Designing a minibinder against an alphaproteobacterial ATPase

The target was an ATPase from Alphaproteobacteria, and the sequence used may represent just one domain of it. Its binding site combined loops that offered backbone groups for hydrogen bonding with a mostly nonpolar helical surface, bordered by an aspartate.

Target sequence: MKQLAMMAGAATLFSGGAAQAAVIDAQAGGFEIREVVHVAAAPEKVWAAVVNVGGWWASSHTYSGSARNLTLEVKPGGCWCEAIPGGGVEHMRVVNIQPPKVLRLSGALGPLQTTGGAGHLTFALEPKDGGTALTVTYVFGGFQPGGFAALAAPVDGVLVEQVGRLKALAETGRAP

The starting design was a minibinder of 66 residues: SDDEEAAIDLLNYLNQIRPILNFALAGPERVDAHLEGGEREAARAAVIEAAIRMIRRTTDEYRRRQ

Structure prediction before any mutation:
């Protein structure tokens, strides 16, 4: 018997728009999530929004309770950091940057930092139809008891929300 | 002061719990979109178990600092 469901990860590749930010693959050792959206703004404007992480990341998914405490140093080795009382959090670190086309970050988002896992979050921007095709991909893996397969869905849920906020910021100047 | 440091430690602990809870809340809607029936229930349970493990780990770290 073929594990066609495993290969098809079928639900993860189905959709247009936000539903395409589906789980591509999820296994005990890790997962891949990809979201493809169209942003009605030029790549340079979308890029400016991407690197302004405090403008679109939701405060509910921060340690300080406020996204205004988020900063991103835009250079190789730069920190996506959060200031907290008496300390700080490195959420991710820049490992590849090619403005306005590619930003790749390394790390474990939020609660994933307590696991033995890490991954790469990539923002890829291409001019398309007078705006930008934005692809956001998170490939994550490592170790924890119980594995990571079940965590792909909630990570996808968080990323869908954040990318929606990023799109709004780029298109209107404000995230909801 | 020792009281101020204890308050900051408690605040940072509670603030670590908040994103775990919000992360777990993001899962049910996405699980429902991709799965049905018994697989859905098992996936929901697995997300809750992972969140509990993360909270326990965070709480243990806080306790050790006290």
């Amino acid at each position: 018997m073929k594990q066609l469901a495993m290969m098809a990860g079928a639900a993860t590749l189905f959709s247009g728009g936000a539903a395409q930010a589906a789980v591509i693959d999820a296994q005990a050792g890790g997962f891949e999530i990809r979201e493809v959206v169209h942003v009605a703004a030029a790549p340079e404007k979308v890029w400016a929004a991407v690197v302004n992480v405090g403008g679109w990341w939701a405060s509910s998914h921060t340690y300080s309770g406020s996204a205004r405490n988020l900063t991103l140093e835009v250079k190789p080795g730069g920190c996506w950091c959060e200031a907290i009382p008496g300390g700080g959090v490195e959420h991710m670190r820049v490992v590849n940057i090619q403005p306005p086309k590619v930003l790749r970050l390394s790390g474990a988002l939020g609660p994933l930092q307590t696991t033995g896992g890490a991954g790469h979050l990539t923002f890829a921007l291409e001019p398309k139809d007078g705006g930008t095709a934005l692809t956001v991909t998170y490939v994550f893996g490592g170790f924890q008891p119980g594995g990571f397969a079940a965590l792909a869905a909630p990570v996808d849920g968080v990323l869908v929300e954040q990318v929606g906020r990023l799109k709004a910021l780029a298109e209107t100047g404000r995230a909801p | 002061s020792d009281d101020e440091e204890a308050a900051i430690d408690l605040l940072n602990y509670l603030n670590q719990i908040r994103p775990i809870l919000n992360f777990a809340l993001a899962g049910p809607e996405r699980v429902d979109a991709h799965l049905e029936g018994g697989e859905r229930e098992a996936a929901r349970a697995a997300v809750i178990e992972a969140a509990i493990r993360m909270i326990r780990r965070t709480t243990d770290e806080y306790r050790r600092r006290q």

The binder met the target with two helices. Helix 1 ran from target P85, past Y63 and P111, to D156, while helix 2 lay against target P111, T114, P145, L151 and P154. Each step made one mutation in the best design so far, called the reference. All structures and binding outcomes described here were computed, and none was measured in an experiment.

Step 1 was N12->M in helix 1, where the asparagine formed a hydrogen bond to the backbone of target P85. The mutation was predicted to impair binding. Methionine only grazed target P85 and G86, and binder I8 lost its contact with P85, although binder P19 gained one with target P111. A methionine side chain cannot donate a hydrogen bond as an amide can, which probably accounted for the loss.

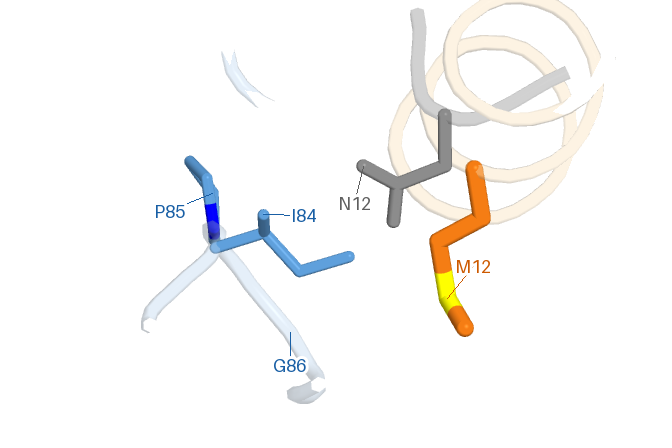
Binder N12->M beside target I84, P85 and G86, with the old side chain in gray, the new one in orange and target residues in blue. Throughout, dashed lines are the polar contacts of just the one model drawn; the text follows the consensus of the predictions, so the two can differ.

Step 2, N12->S, replaced the same hydrogen-bonding asparagine with a smaller polar residue. Computed binding went down. Serine made no lasting contact with the target, probably because it was too short to reach the P85 backbone. Together, the two substitutions suggested that this position needed both a hydrogen bond donor and enough length to deliver it, and N12 stayed.

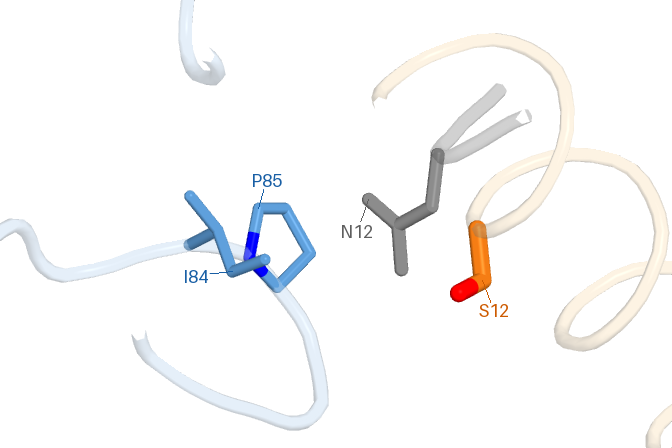
Binder N12->S beside target I84 and P85.

Step 3 made A50->K in helix 2, where the alanine rested against target L151. This variant was expected to be a far weaker binder and was dropped. It could not be placed reliably on the target, so its contacts were unknown. A plausible explanation was that a long, charged lysine did not fit a close, nonpolar spot that had accommodated a methyl group.

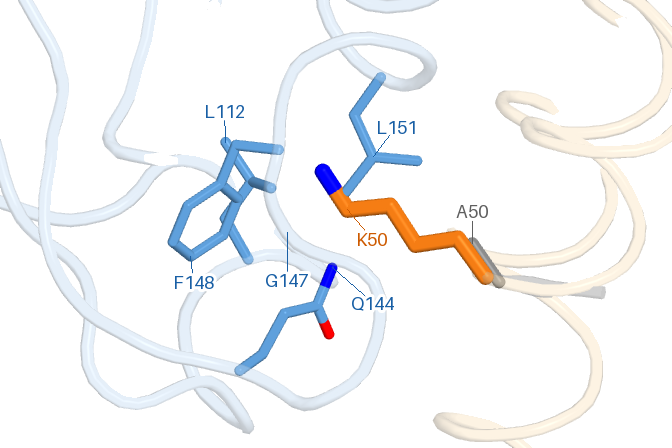
Binder A50->K, laid onto the reference pose, with target L112, Q144, G147, F148 and L151.

Step 4 was H34->N, at a helix 1 histidine that only brushed target D156. Computed binding was essentially unchanged, and the reference stood. The asparagine had no steady partner, while binder M54 picked up a contact with target L151. The histidine had apparently contributed little to the interface.

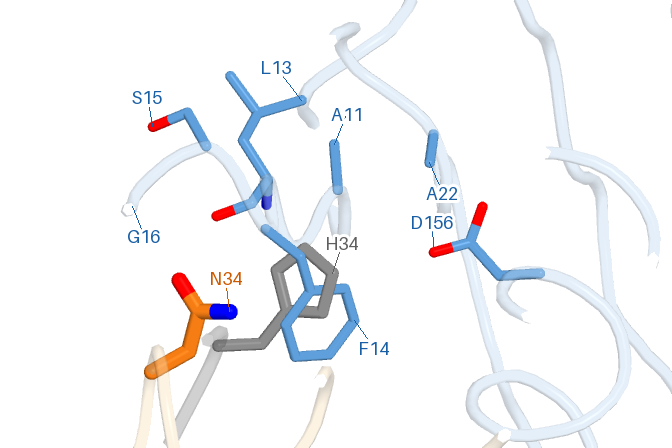
Binder H34->N with target residues including L13, F14, A22 and D156.

In step 5, V47->I added a carbon to a helix 2 side chain that sat against target P154. The variant was about level with the reference by the score and was not kept. Isoleucine touched the same proline, so in this design the two branched, nonpolar residues seemed to do much the same job.

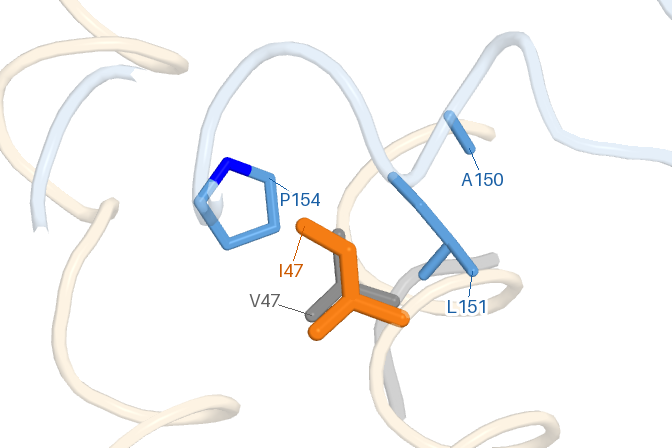
Binder V47->I near target A150, L151 and P154.

Step 6 introduced A26->K in helix 1, where the alanine lay against target G157. The mutation was predicted to destabilize the complex. Lysine formed a salt bridge with target E161, but the contact with G157 disappeared, and target P111 lost binder F23 while gaining binder P19. Glycine has no side chain and lets a neighboring helix come very close. The new charge pair probably did not repay the loss of that close fit, and A26 was retained.

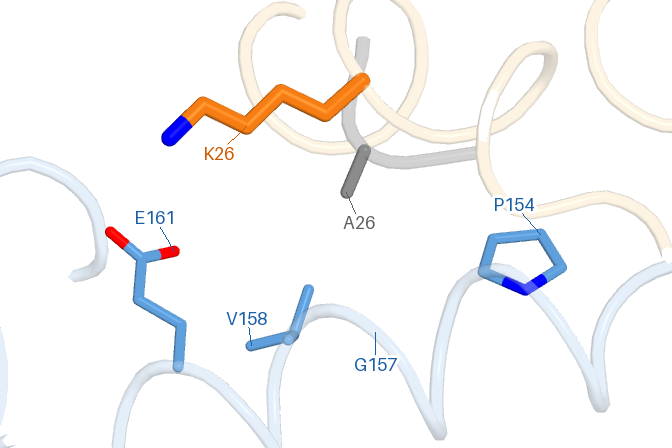
Binder A26->K with target P154, G157, V158 and E161.

Step 7 was I20->M, at a helix 1 isoleucine in contact with target P111. The result was inferior by the score and was set aside. Methionine still touched P111, and binder P19 now did too, so the contacts did not explain the decline. One possibility was that the more flexible methionine cost more to hold in place.

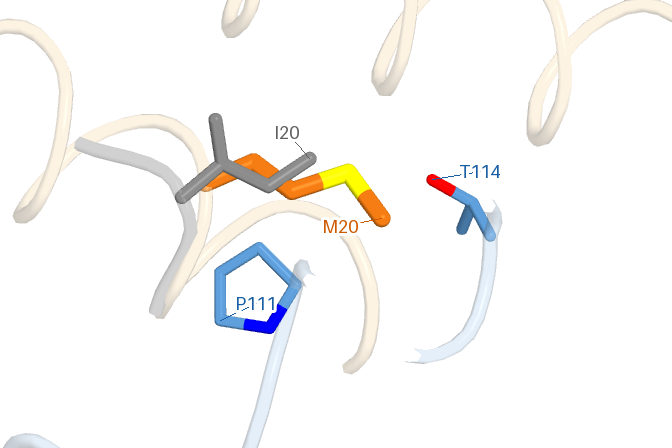
Binder I20->M near target P111 and T114.

Step 8 made P19->V, replacing a proline within helix 1 that leaned on target Y63. Computed binding went up by a large margin, and the variant became the reference. Valine touched both Y63 and P111 of the target. Next door, binder R18 added hydrogen bonds to the backbone of target S60 and T62, and in helix 2, M54 gained a contact with target L151.

Proline lacks the backbone NH that normally forms a hydrogen bond within a helix, and it often introduces a bend. Replacing it may have let helix 1 settle against the target loop, while valine supplied a suitable nonpolar surface. Reaching P111 was unlikely to be the whole story, since the proline had also reached it in steps 1, 6 and 7 without a net benefit.

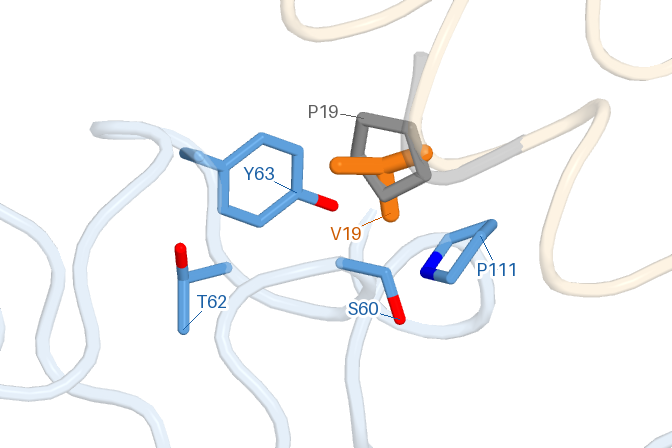
Binder P19->V with target S60, T62, Y63 and P111.

Step 9 tried F23->M on the new reference. This helix 1 phenylalanine nestled among target P111, L151, P154 and V155. The mutation was predicted to leave binding about the same, so F23 stayed. Methionine kept P111 and P154 and reached V158 in place of the others. Elsewhere, binder I20 lost target P111, binder R30 lost its close packing with target D156, and binder R57 lost a hydrogen bond to target T114. The tolerance of these losses was not evident from the contacts, though a flexible nonpolar chain may have covered the patch about as well as the ring.

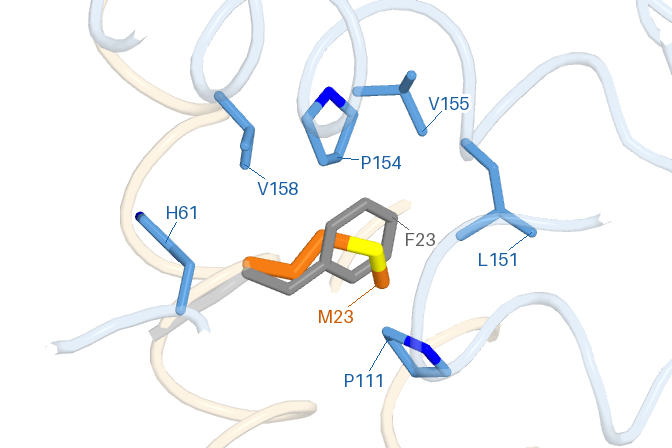
Binder F23->M among target H61, P111, L151, P154, V155 and V158.

Step 10 was A46->G, at a helix 2 alanine in glancing contact with target A150. Computed binding held roughly steady, and the mutation was not adopted. Glycine remained just within reach of A150, and binder R53 settled against target P145. The alanine's methyl group appeared to matter little at this edge of the interface.

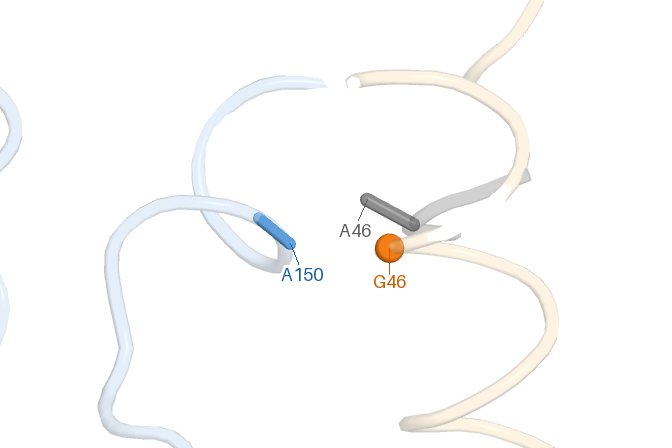
Binder A46->G beside target A150.

Step 11 returned to V47->I, now in a binder carrying V19, with V47 still resting against target P154. The mutation was predicted to improve binding and was carried into the reference. Isoleucine again touched P154, and no new partner accounted for the gain. The only sequence difference from step 5 was at position 19, so that change may have seated the binder in a way that made the extra carbon useful. A mutation that is neutral in one design can be worth revisiting in another.

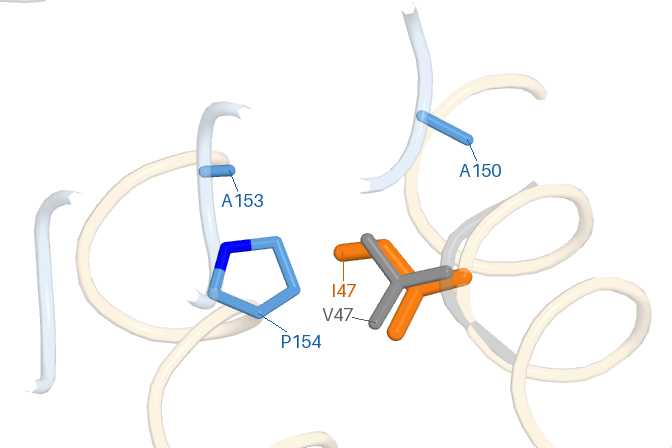
Binder V47->I near target A150, A153 and P154.

In step 12, M54->D replaced a helix 2 methionine that spanned target P111 and L151. The variant was expected to be a weaker binder and was discarded. Aspartate made only faint contact with target P111 and T114, and binder A50 lost its hold on L151. The short, charged side chain was probably unable to cover this nonpolar surface, and removing water from a carboxylate is costly without a good polar partner.

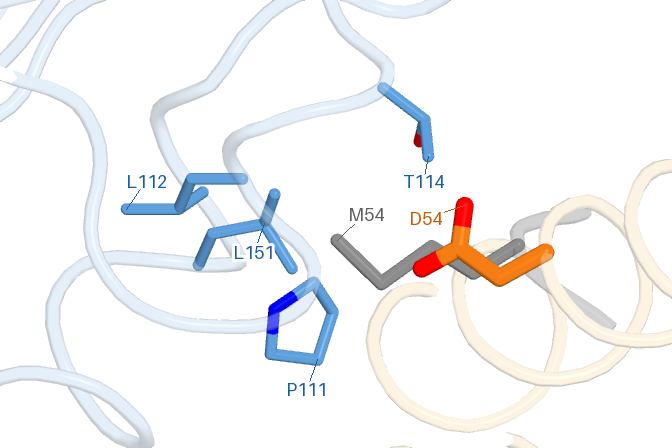
Binder M54->D with target P111, L112, T114 and L151.

Step 13 was H34->D, at a histidine that in this reference just skimmed target M7. The two designs were comparable by the score, and H34 remained. Aspartate found no consistent contact, like asparagine before it. Both results suggested that position 34 lay outside the working part of the interface.

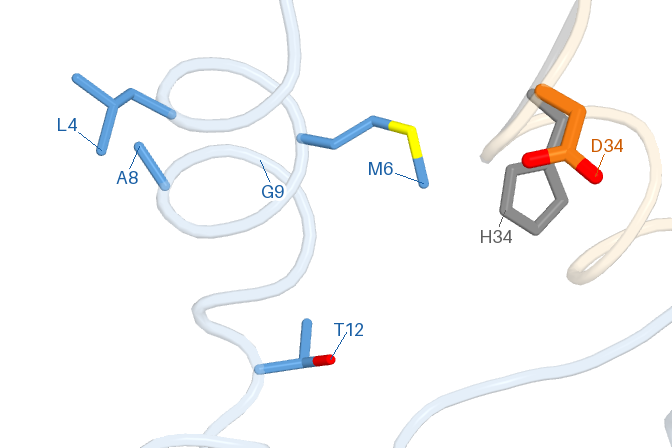
Binder H34->D with target L4, M6, A8, G9 and T12.

Step 14 made R53->K in helix 2, where the arginine by now only lightly touched target P145 and G146. The predicted stability of the complex hardly moved, leaving the reference in place. Lysine kept a slight contact with P145, and binder R18 lost its hydrogen bond to the backbone of target Y63. Either long, positive side chain seemed adequate at such a loosely engaged position.

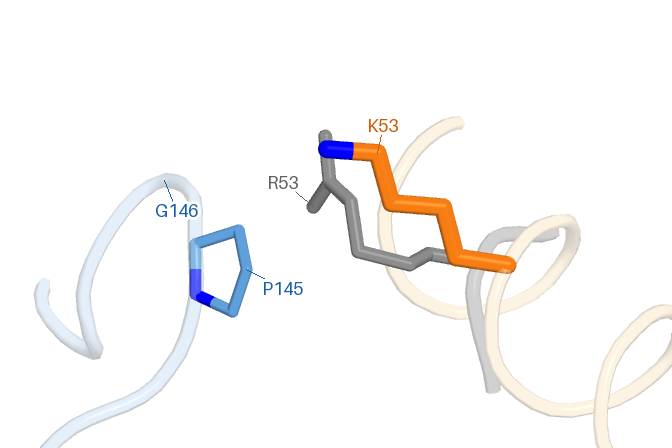
Binder R53->K beside target P145 and G146.

Step 15 was R30->Y in helix 1. The arginine formed a salt bridge with target D156, lay against D156 and G157, and donated a hydrogen bond to the backbone of target A21. Computed binding went down, so R30 was kept. Tyrosine contacted target A153 and D156 but made neither polar interaction, and binder R57 lost a hydrogen bond to target T114. That bond had also disappeared in step 9 at no net cost, which made the loss of arginine's own interactions the likelier cause.

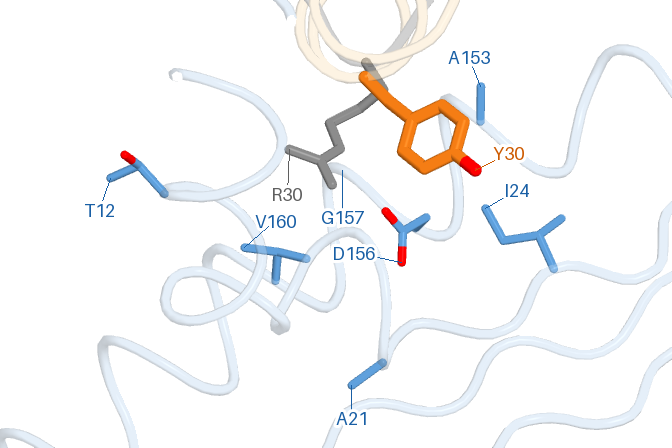
Binder R30->Y with target residues including A21, A153, D156 and G157.

The best design overall was the reference established in step 11, carrying P19->V and V47->I. It was expected to be a far stronger binder than the starting design, and its interface was predicted with confidence.

Final sequence: SDDEEAAIDLLNYLNQIRVILNFALAGPERVDAHLEGGEREAARAAIIEAAIRMIRRTTDEYRRRQ

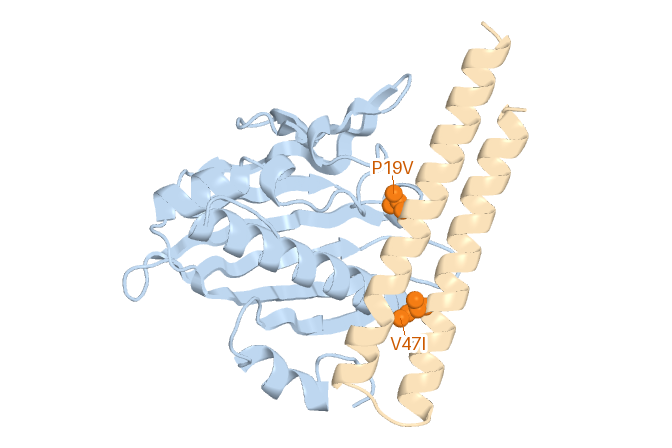
The whole final complex, with the target in pale blue, the binder in pale orange and the side chains from P19->V and V47->I as orange spheres.

For this target, the predictions favored a nonpolar center covering target Y63, P111, L151 and P154. The largest gain came from valine in place of proline at binder position 19, after which isoleucine was preferred to valine at 47. Isoleucine did better than methionine at 20, position 23 accepted phenylalanine or methionine, and a long, nonpolar methionine suited 54. Alanine suited the close approaches at binder positions 26 and 50, opposite target G157 and L151.

Around that center, the predictions favored polar side chains able to reach specific partners: asparagine at binder position 12 for the backbone of target P85, and arginine at 30 for target D156. Binder N15, R18 and N22 also bonded to the backbone of the target loop from S60 to Y63, and binder R57 to target T114, although these were never mutated. Binder positions 34, 46 and 53 were indifferent to the substitutions tried. The choices to avoid, by these predictions, were proline at 19, lysine at 26 and especially at 50, aspartate at 54, and replacements that gave up the polar contacts at 12 or 30.